A tryptophan shares the strands of one face of CutA with a tyrosine, a histidine and acidic side chains, while loops and helices complete the site. The target is this divalent-cation tolerance protein from Opitutae, and the binder is a helical miniprotein of 72 residues.

Target sequence: MSKLMVGWTTVANEDDADKLARNLLNHKLAACVQVDPPIRSYYNWEGTMHCDTEYRLKIKFVTKDEAHLMEWLKKHHPYTIPQWYAMEASTLPAYLKWAIETTER

Starting binder: GEEERRELREAFERHADAMLEKLRRAGLTEPYDELRRFKEEGLRIEDPAAFTRRAMSLDVLIRPYNKAIAAQ

Here is the predicted structure of the unmutated complex.
Amino acid sequence: MSKLMVGWTTVANEDDADKLARNLLNHKLAACVQVDPPIRSYYNWEGTMHCDTEYRLKIKFVTKDEAHLMEWLKKHHPYTIPQWYAMEASTLPAYLKWAIETTER
Amino acid sequence: GEEERRELREAFERHADAMLEKLRRAGLTEPYDELRRFKEEGLRIEDPAAFTRRAMSLDVLIRPYNKAIAAQ
């Protein structure tokens, strides 16, 4: 039985966030995608501290789709090496049923 | 593996080309030339670890380029 998964990624602009969210839903790779308000990402890269504006996506999907989603993101994410985190989440049974059904192809 | 390295190189080239097109349409000539040279130099890197760092540098560069385009 598939379980609910939550994943996170970031993109550099609002248009890319919108396009990614719409495409994930249209390809039935996600049950729901939330786009956060702009965030500041702080990191050191090649000796320089960066502070960039990014847009974070929270992606709800199901375990049956994880391999396909990861392959799709590799091909379609606007970053070449994107940040990606995913973890299993407990949820209400009705929500899980909906998530499975809405991602059936 | 070899397939993973091939896929990373393809993604690097694809994303660099997409940003080059955006810069061209925005008329941002100096950033366009900078990215074009960055891409060409990057594609000549043979060491896999060095190429991965180059690909990550592209993702870093894309952010200020997107900001400059939005300012147009």

Every structure and binding outcome described here is computed rather than measured. Each variant is made from the parent, the best design so far, and compared with it. Edits are always in the binder.

## Variant 1

What does F12L/T52S do, shrinking side chains in helices 1 and 3?

The variant is predicted to bind more weakly. Neither it nor the starting design can be placed reliably on CutA, so contacts cannot explain the difference. The starting design remains the parent.

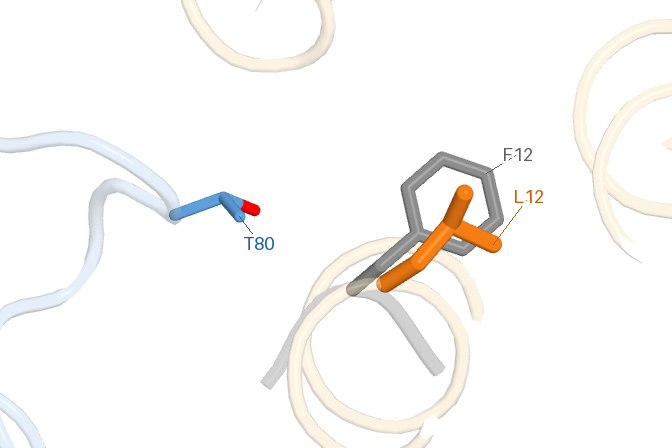
F12L near target T80, with the old side chain gray, the new one orange and the target blue. Here and below, any dashes link polar atoms that lie close in one sampled model; some don't hold up in repeat predictions, and the text doesn't count them.

## Variant 2

How does H15N in helix 1 fare?

It is predicted to bind far more tightly and becomes the parent. With histidine there was no dependable pose. Now the asparagine hydrogen-bonds to target T80 and the backbone of H77 and Y79, and rests against P78. A compact amide that both donates and accepts hydrogen bonds probably fits this loop better than a ring.

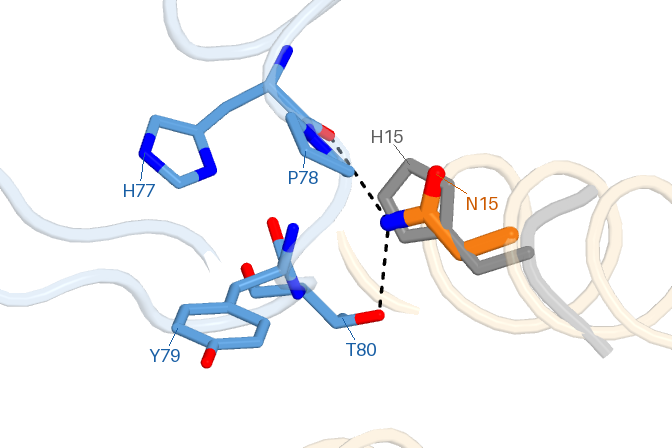
H15N with target H77, P78, Y79 and T80.

## Variant 3

What follows from L8F/R63N, in helices 1 and 3?

Predicted binding is about the same, and the parent stays. Leucine touched target I81, and phenylalanine reaches T80 as well. Arginine formed salt bridges with target D52 and E54 and hydrogen bonds with Y43 and Y79, whereas asparagine only leans on D52. Hydrogen bonds from binder R14 and N66 also disappear. A gain may offset a loss, but neither edit is tested alone.

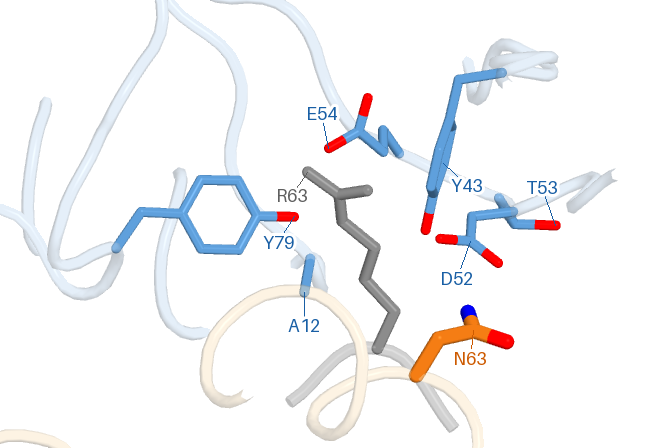
R63N with target A12, Y43, D52, T53, E54 and Y79.

## Variant 4

Does reversing a charge in helix 1 with E3R matter?

The variant is predicted to bind about as tightly as the parent and is not kept. Glutamate had no lasting contact. Arginine forms a salt bridge with target E71 but also approaches the positive K74, so attraction and repulsion may cancel.

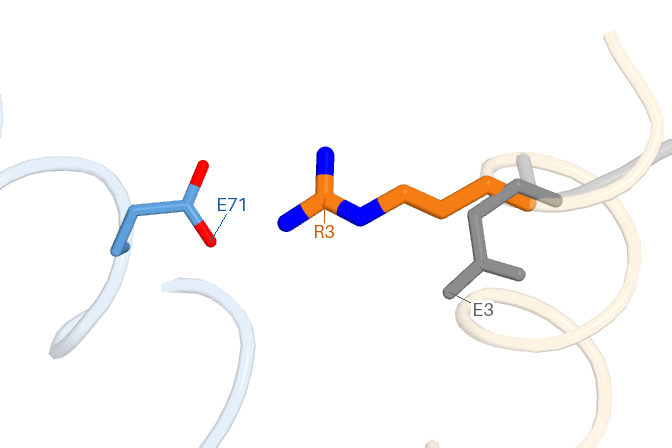
E3R with target E71.

## Variant 5

What happens with E7D/D59W, in helices 1 and 3?

This pair is predicted to bind far more weakly and is dropped. No reliable pose remains. In the parent, binder E7 pairs with target K74, while binder D59 lies against target Y79 and T80 and hydrogen-bonds to the backbone of T80 and I81. A bulky indole seems unlikely to replace that carboxylate, though shortening E7 may also contribute.

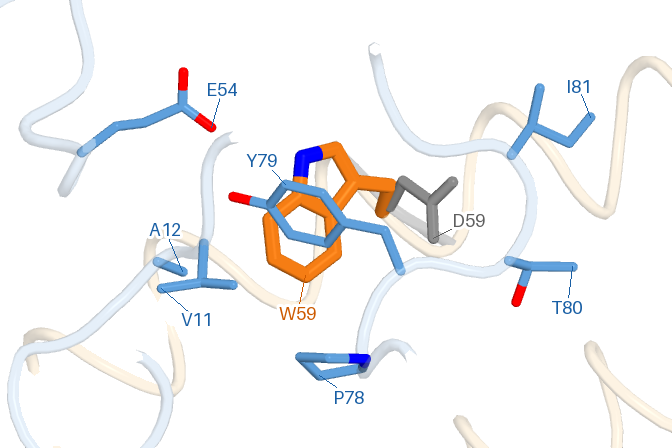
D59W laid onto the parent's pose, with target V11, A12, E54, P78, Y79, T80 and I81.

## Variant 6

What comes of trimming a carbon from helix 3 with I62V?

The design is predicted to bind more tightly, and I62V is carried forward. Isoleucine sat against target Y79, which valine only grazes. Less contact does not itself explain the gain, though the smaller side chain may let its neighbours settle.

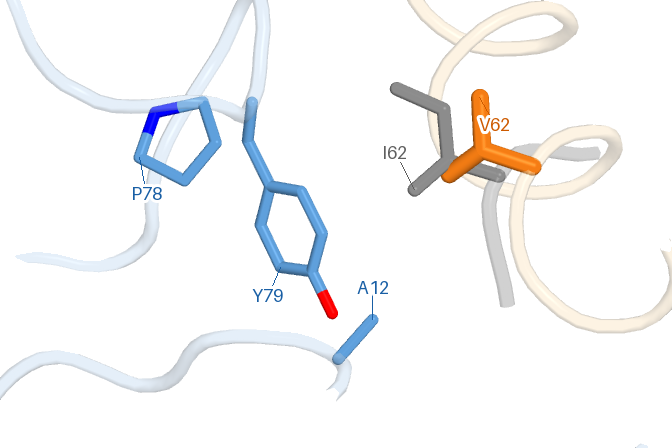
I62V with target A12, P78 and Y79.

## Variant 7

How does the target receive V60H in helix 3?

The variant is predicted to bind far more weakly, so valine stays. Both side chains lie against target Y43 and W45, and histidine adds a hydrogen bond to Y43. That bond apparently cannot repay the cost of a larger, more polar group on this aromatic patch.

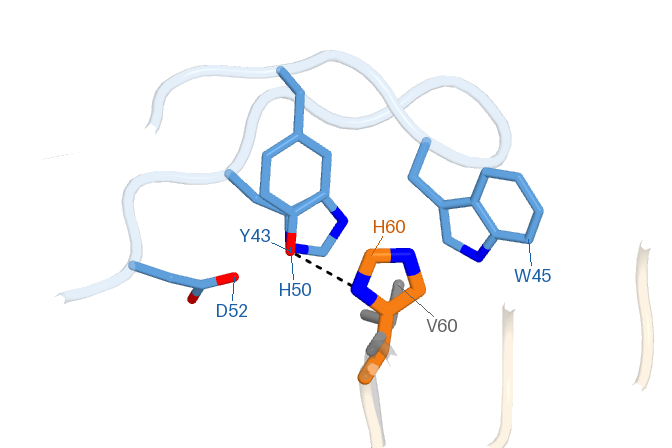
V60H with target Y43, W45, H50 and D52.

## Variant 8

What if helix 3 carries S57G/V60H together?

This variant too is predicted to bind far more weakly and is set aside. Serine hydrogen-bonded to target W45 and E46, while glycine hardly reaches W45. Histidine keeps valine's contact with target Y43 and W45. Since V60H alone has a similar outcome, little can be concluded about S57G.

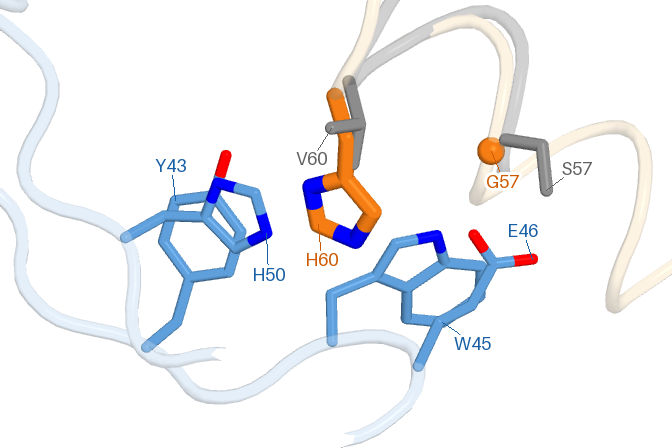
S57G/V60H with target Y43, W45, E46 and H50.

## Variant 9

Is the hydrophobic swap M56L in helix 3 neutral?

No, it is predicted to bind more weakly, and methionine stays. Both side chains meet target W45 and I81, so the contacts leave the loss unexplained. Flexible methionine may fit this parent's pose more comfortably than branched leucine.

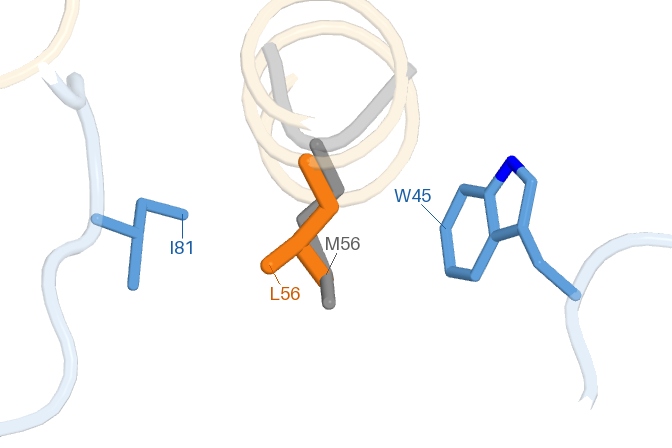
M56L with target W45 and I81.

## Variant 10

What is the effect of K67R, which preserves a positive charge in helix 3?

The variant is predicted to bind far more weakly and is discarded. Lysine had no persistent partner, whereas arginine forms a salt bridge with target D52, and binder N66 gains contact with target A12. These gains do not explain the result. One possibility is competition with binder R63 for D52.

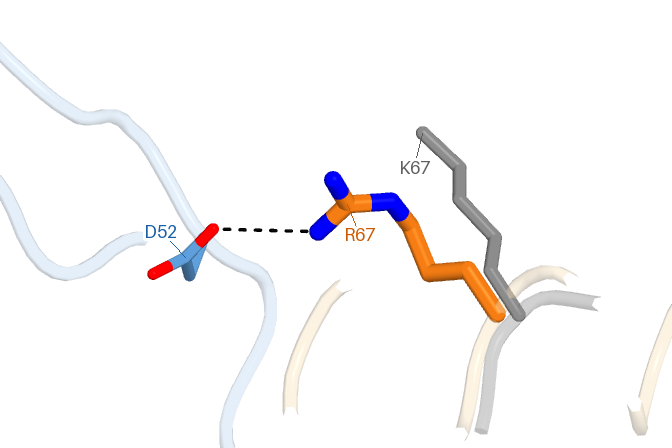
K67R with target D52.

## Variant 11

Where does E7K/N66L, in helices 1 and 3, lead?

It gives a design predicted to bind far more weakly, and the parent stands. Position 7 switches its salt bridge from target K74 to E71. Leucine touches target A12 and N13 but loses asparagine's hydrogen bond to N13. Leaving that amide unpartnered could be costly, but the two effects cannot be separated.

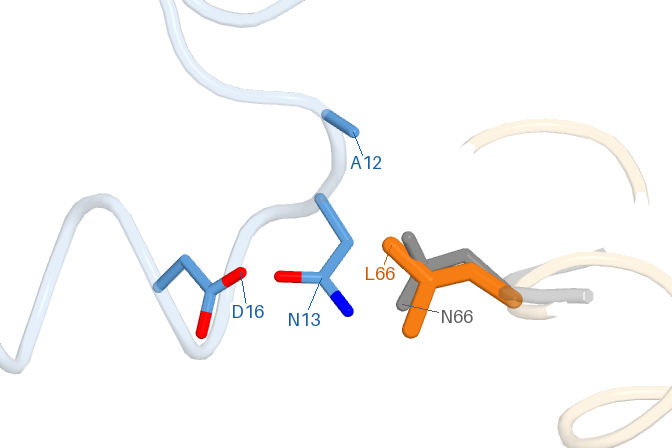
N66L with target A12, N13 and D16.

## Variant 12

What does P64K in helix 3 change?

It is predicted to bind more tightly and becomes the parent. Neither residue holds a contact with CutA, but other contacts shift. Binder R63 trades its hydrogen bond to target Y79 for packing, binder N66 reaches target A12, and binder N15 loses a hydrogen bond to the target's P78 backbone. Proline disrupts helical hydrogen bonding, so replacing it may help by steadying the helix.

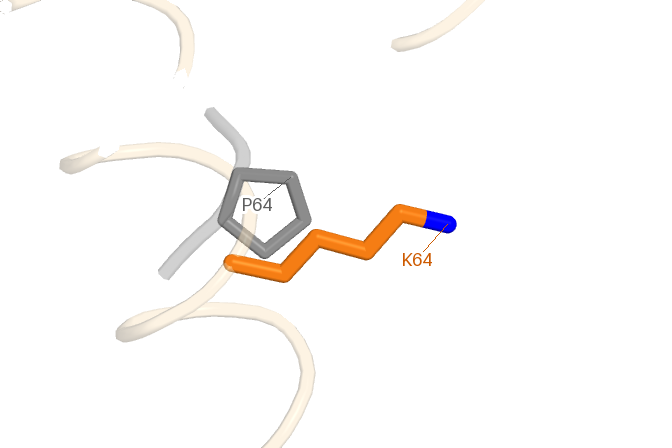
P64K, with no target residue close enough to be drawn.

## Variant 13

Does V60H behave differently in this parent?

It is again predicted to bind more weakly, though by a smaller margin, and is not kept. Histidine hydrogen-bonds to target Y43 and leans on H50, giving up valine's packing against Y43 and W45. The patch still seems to prefer a small nonpolar partner.

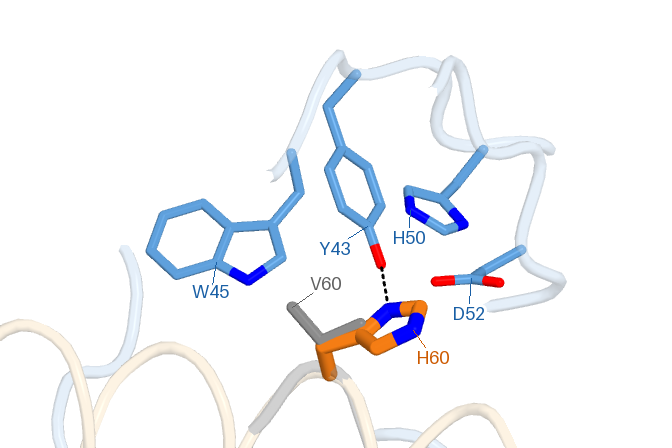
V60H with target Y43, W45, H50 and D52.

## Variant 14

And how does M56L fare alongside P64K?

Predicted binding is essentially unchanged, so methionine remains. Leucine keeps methionine's contact with target I81 but loses W45. The contacts do not show why this is now tolerated, but the edit's cost appears to depend on the surrounding design.

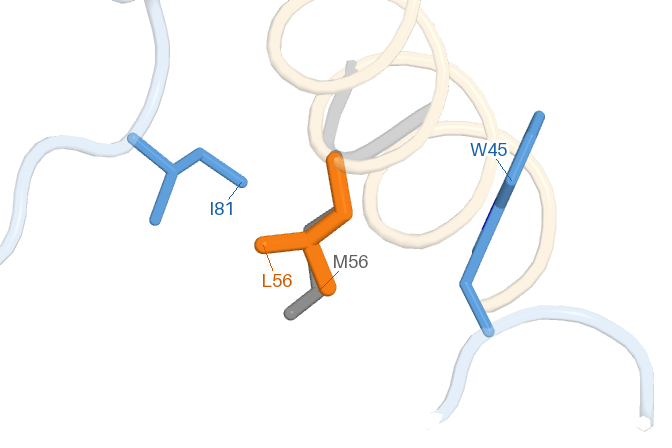
M56L with target W45 and I81.

## Variant 15

What results from shortening two helix 3 residues with S57G/N66S?

The pair is predicted to bind more tightly, and both edits enter the parent. Glycine gives up serine's hydrogen bond to target W45 and only brushes that residue. Binder S66 keeps asparagine's hydrogen bond to target N13 and its contact with A12, which binder R63 now touches too. Smaller side chains may let the helix sit closer, but neither edit can take the credit alone.

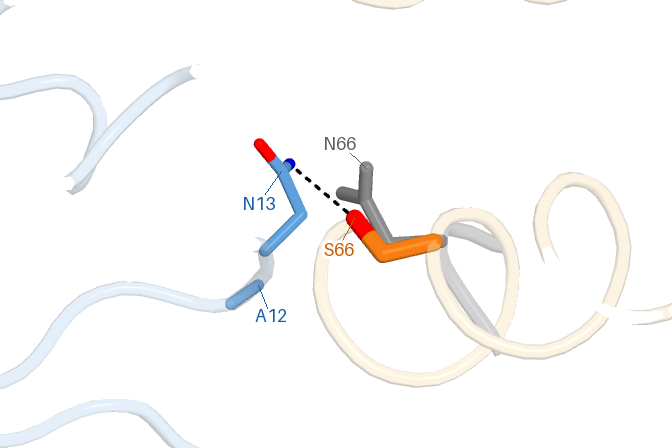
N66S with target A12 and N13.

## Variant 16

What if G57V puts a nonpolar side chain at this helix 3 position?

The variant is predicted to bind more weakly, and glycine stays. Valine presses against target W45, which glycine scarcely met. The added bulk may hold the helix away from its preferred seat.

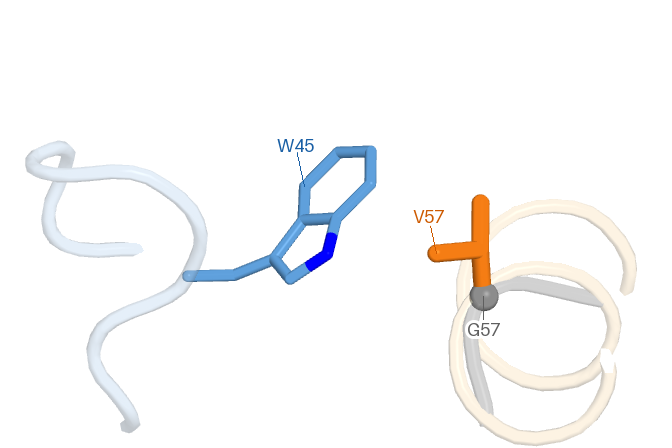
G57V with target W45.

## Variant 17

How does G57S/D59N in helix 3 compare?

It is predicted to bind more weakly and is dropped. Serine restores the hydrogen bond to target W45, and binder R63 regains one to target Y79. Asparagine keeps aspartate's bonds to the target backbone at T80 and I81 but loses packing against T80. A neutral amide may accept those bonds less well than a carboxylate, although the returning serine could also be responsible.

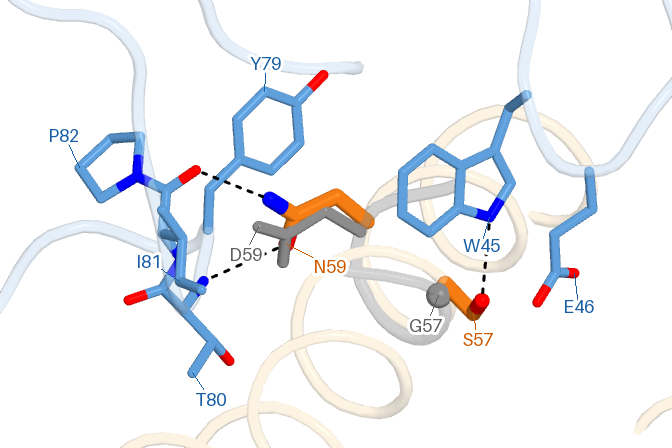
G57S/D59N with target W45, E46, Y79, T80, I81 and P82.

## Variant 18

What happens when K22F exchanges a charge for a ring in helix 1?

The design is predicted to bind more weakly, so lysine stays. Lysine formed a salt bridge with target D16, while phenylalanine only skims target D16 and K19. A nonpolar ring probably offers this charged patch little in return.

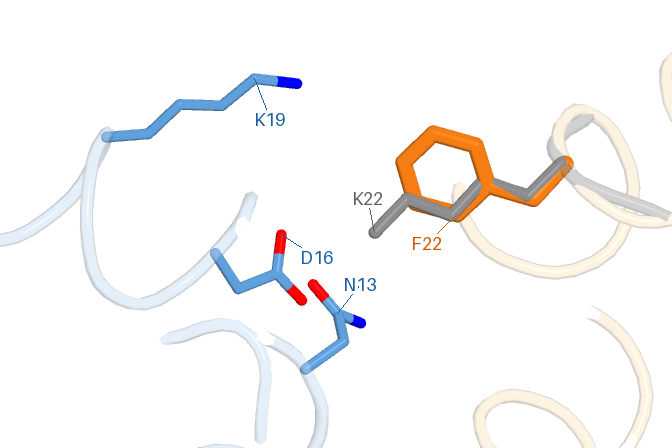
K22F with target N13, D16 and K19.

## The resulting design

The best design is variant 15, which carries H15N/S57G/I62V/P64K/N66S. It has a confidently modelled interface and is predicted to bind far more tightly than the start.

Final binder: GEEERRELREAFERNADAMLEKLRRAGLTEPYDELRRFKEEGLRIEDPAAFTRRAMGLDVLVRKYSKAIAAQ

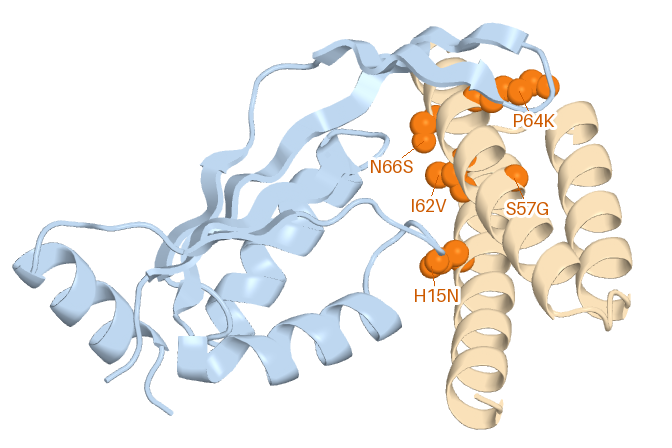
The whole final complex, with the target pale blue, the binder pale orange and side chains that differ from the start as orange spheres.

## What this target wants

The predictions favor compact polar side chains that hydrogen-bond to the target loop from H77 to I81. Binder N15 is the clearest case, and D59 appears to play a similar part, though it was only changed alongside other edits. The surface formed by target Y43, W45, Y79 and I81 suits modest nonpolar residues, supplied by binder L8, A55, M56, V60 and V62.

Around this core, the favored design pairs charges: binder K22 with target D16, binder R63 with target D52 and E54, and binder E7 with target K74. Of these, only K22 is supported by a single edit. Binder R14 hydrogen-bonds to the target backbone at K74 and K75. In helix 3, the predictions prefer lysine to proline at 64, and glycine at 57 together with serine at 66.

They argue against histidine at binder position 60, valine at 57, phenylalanine at 22 and arginine at 67, and less certainly against tryptophan at 59 and leucine at 66. An extra hydrogen bond or salt bridge does not by itself bring tighter predicted binding on this surface.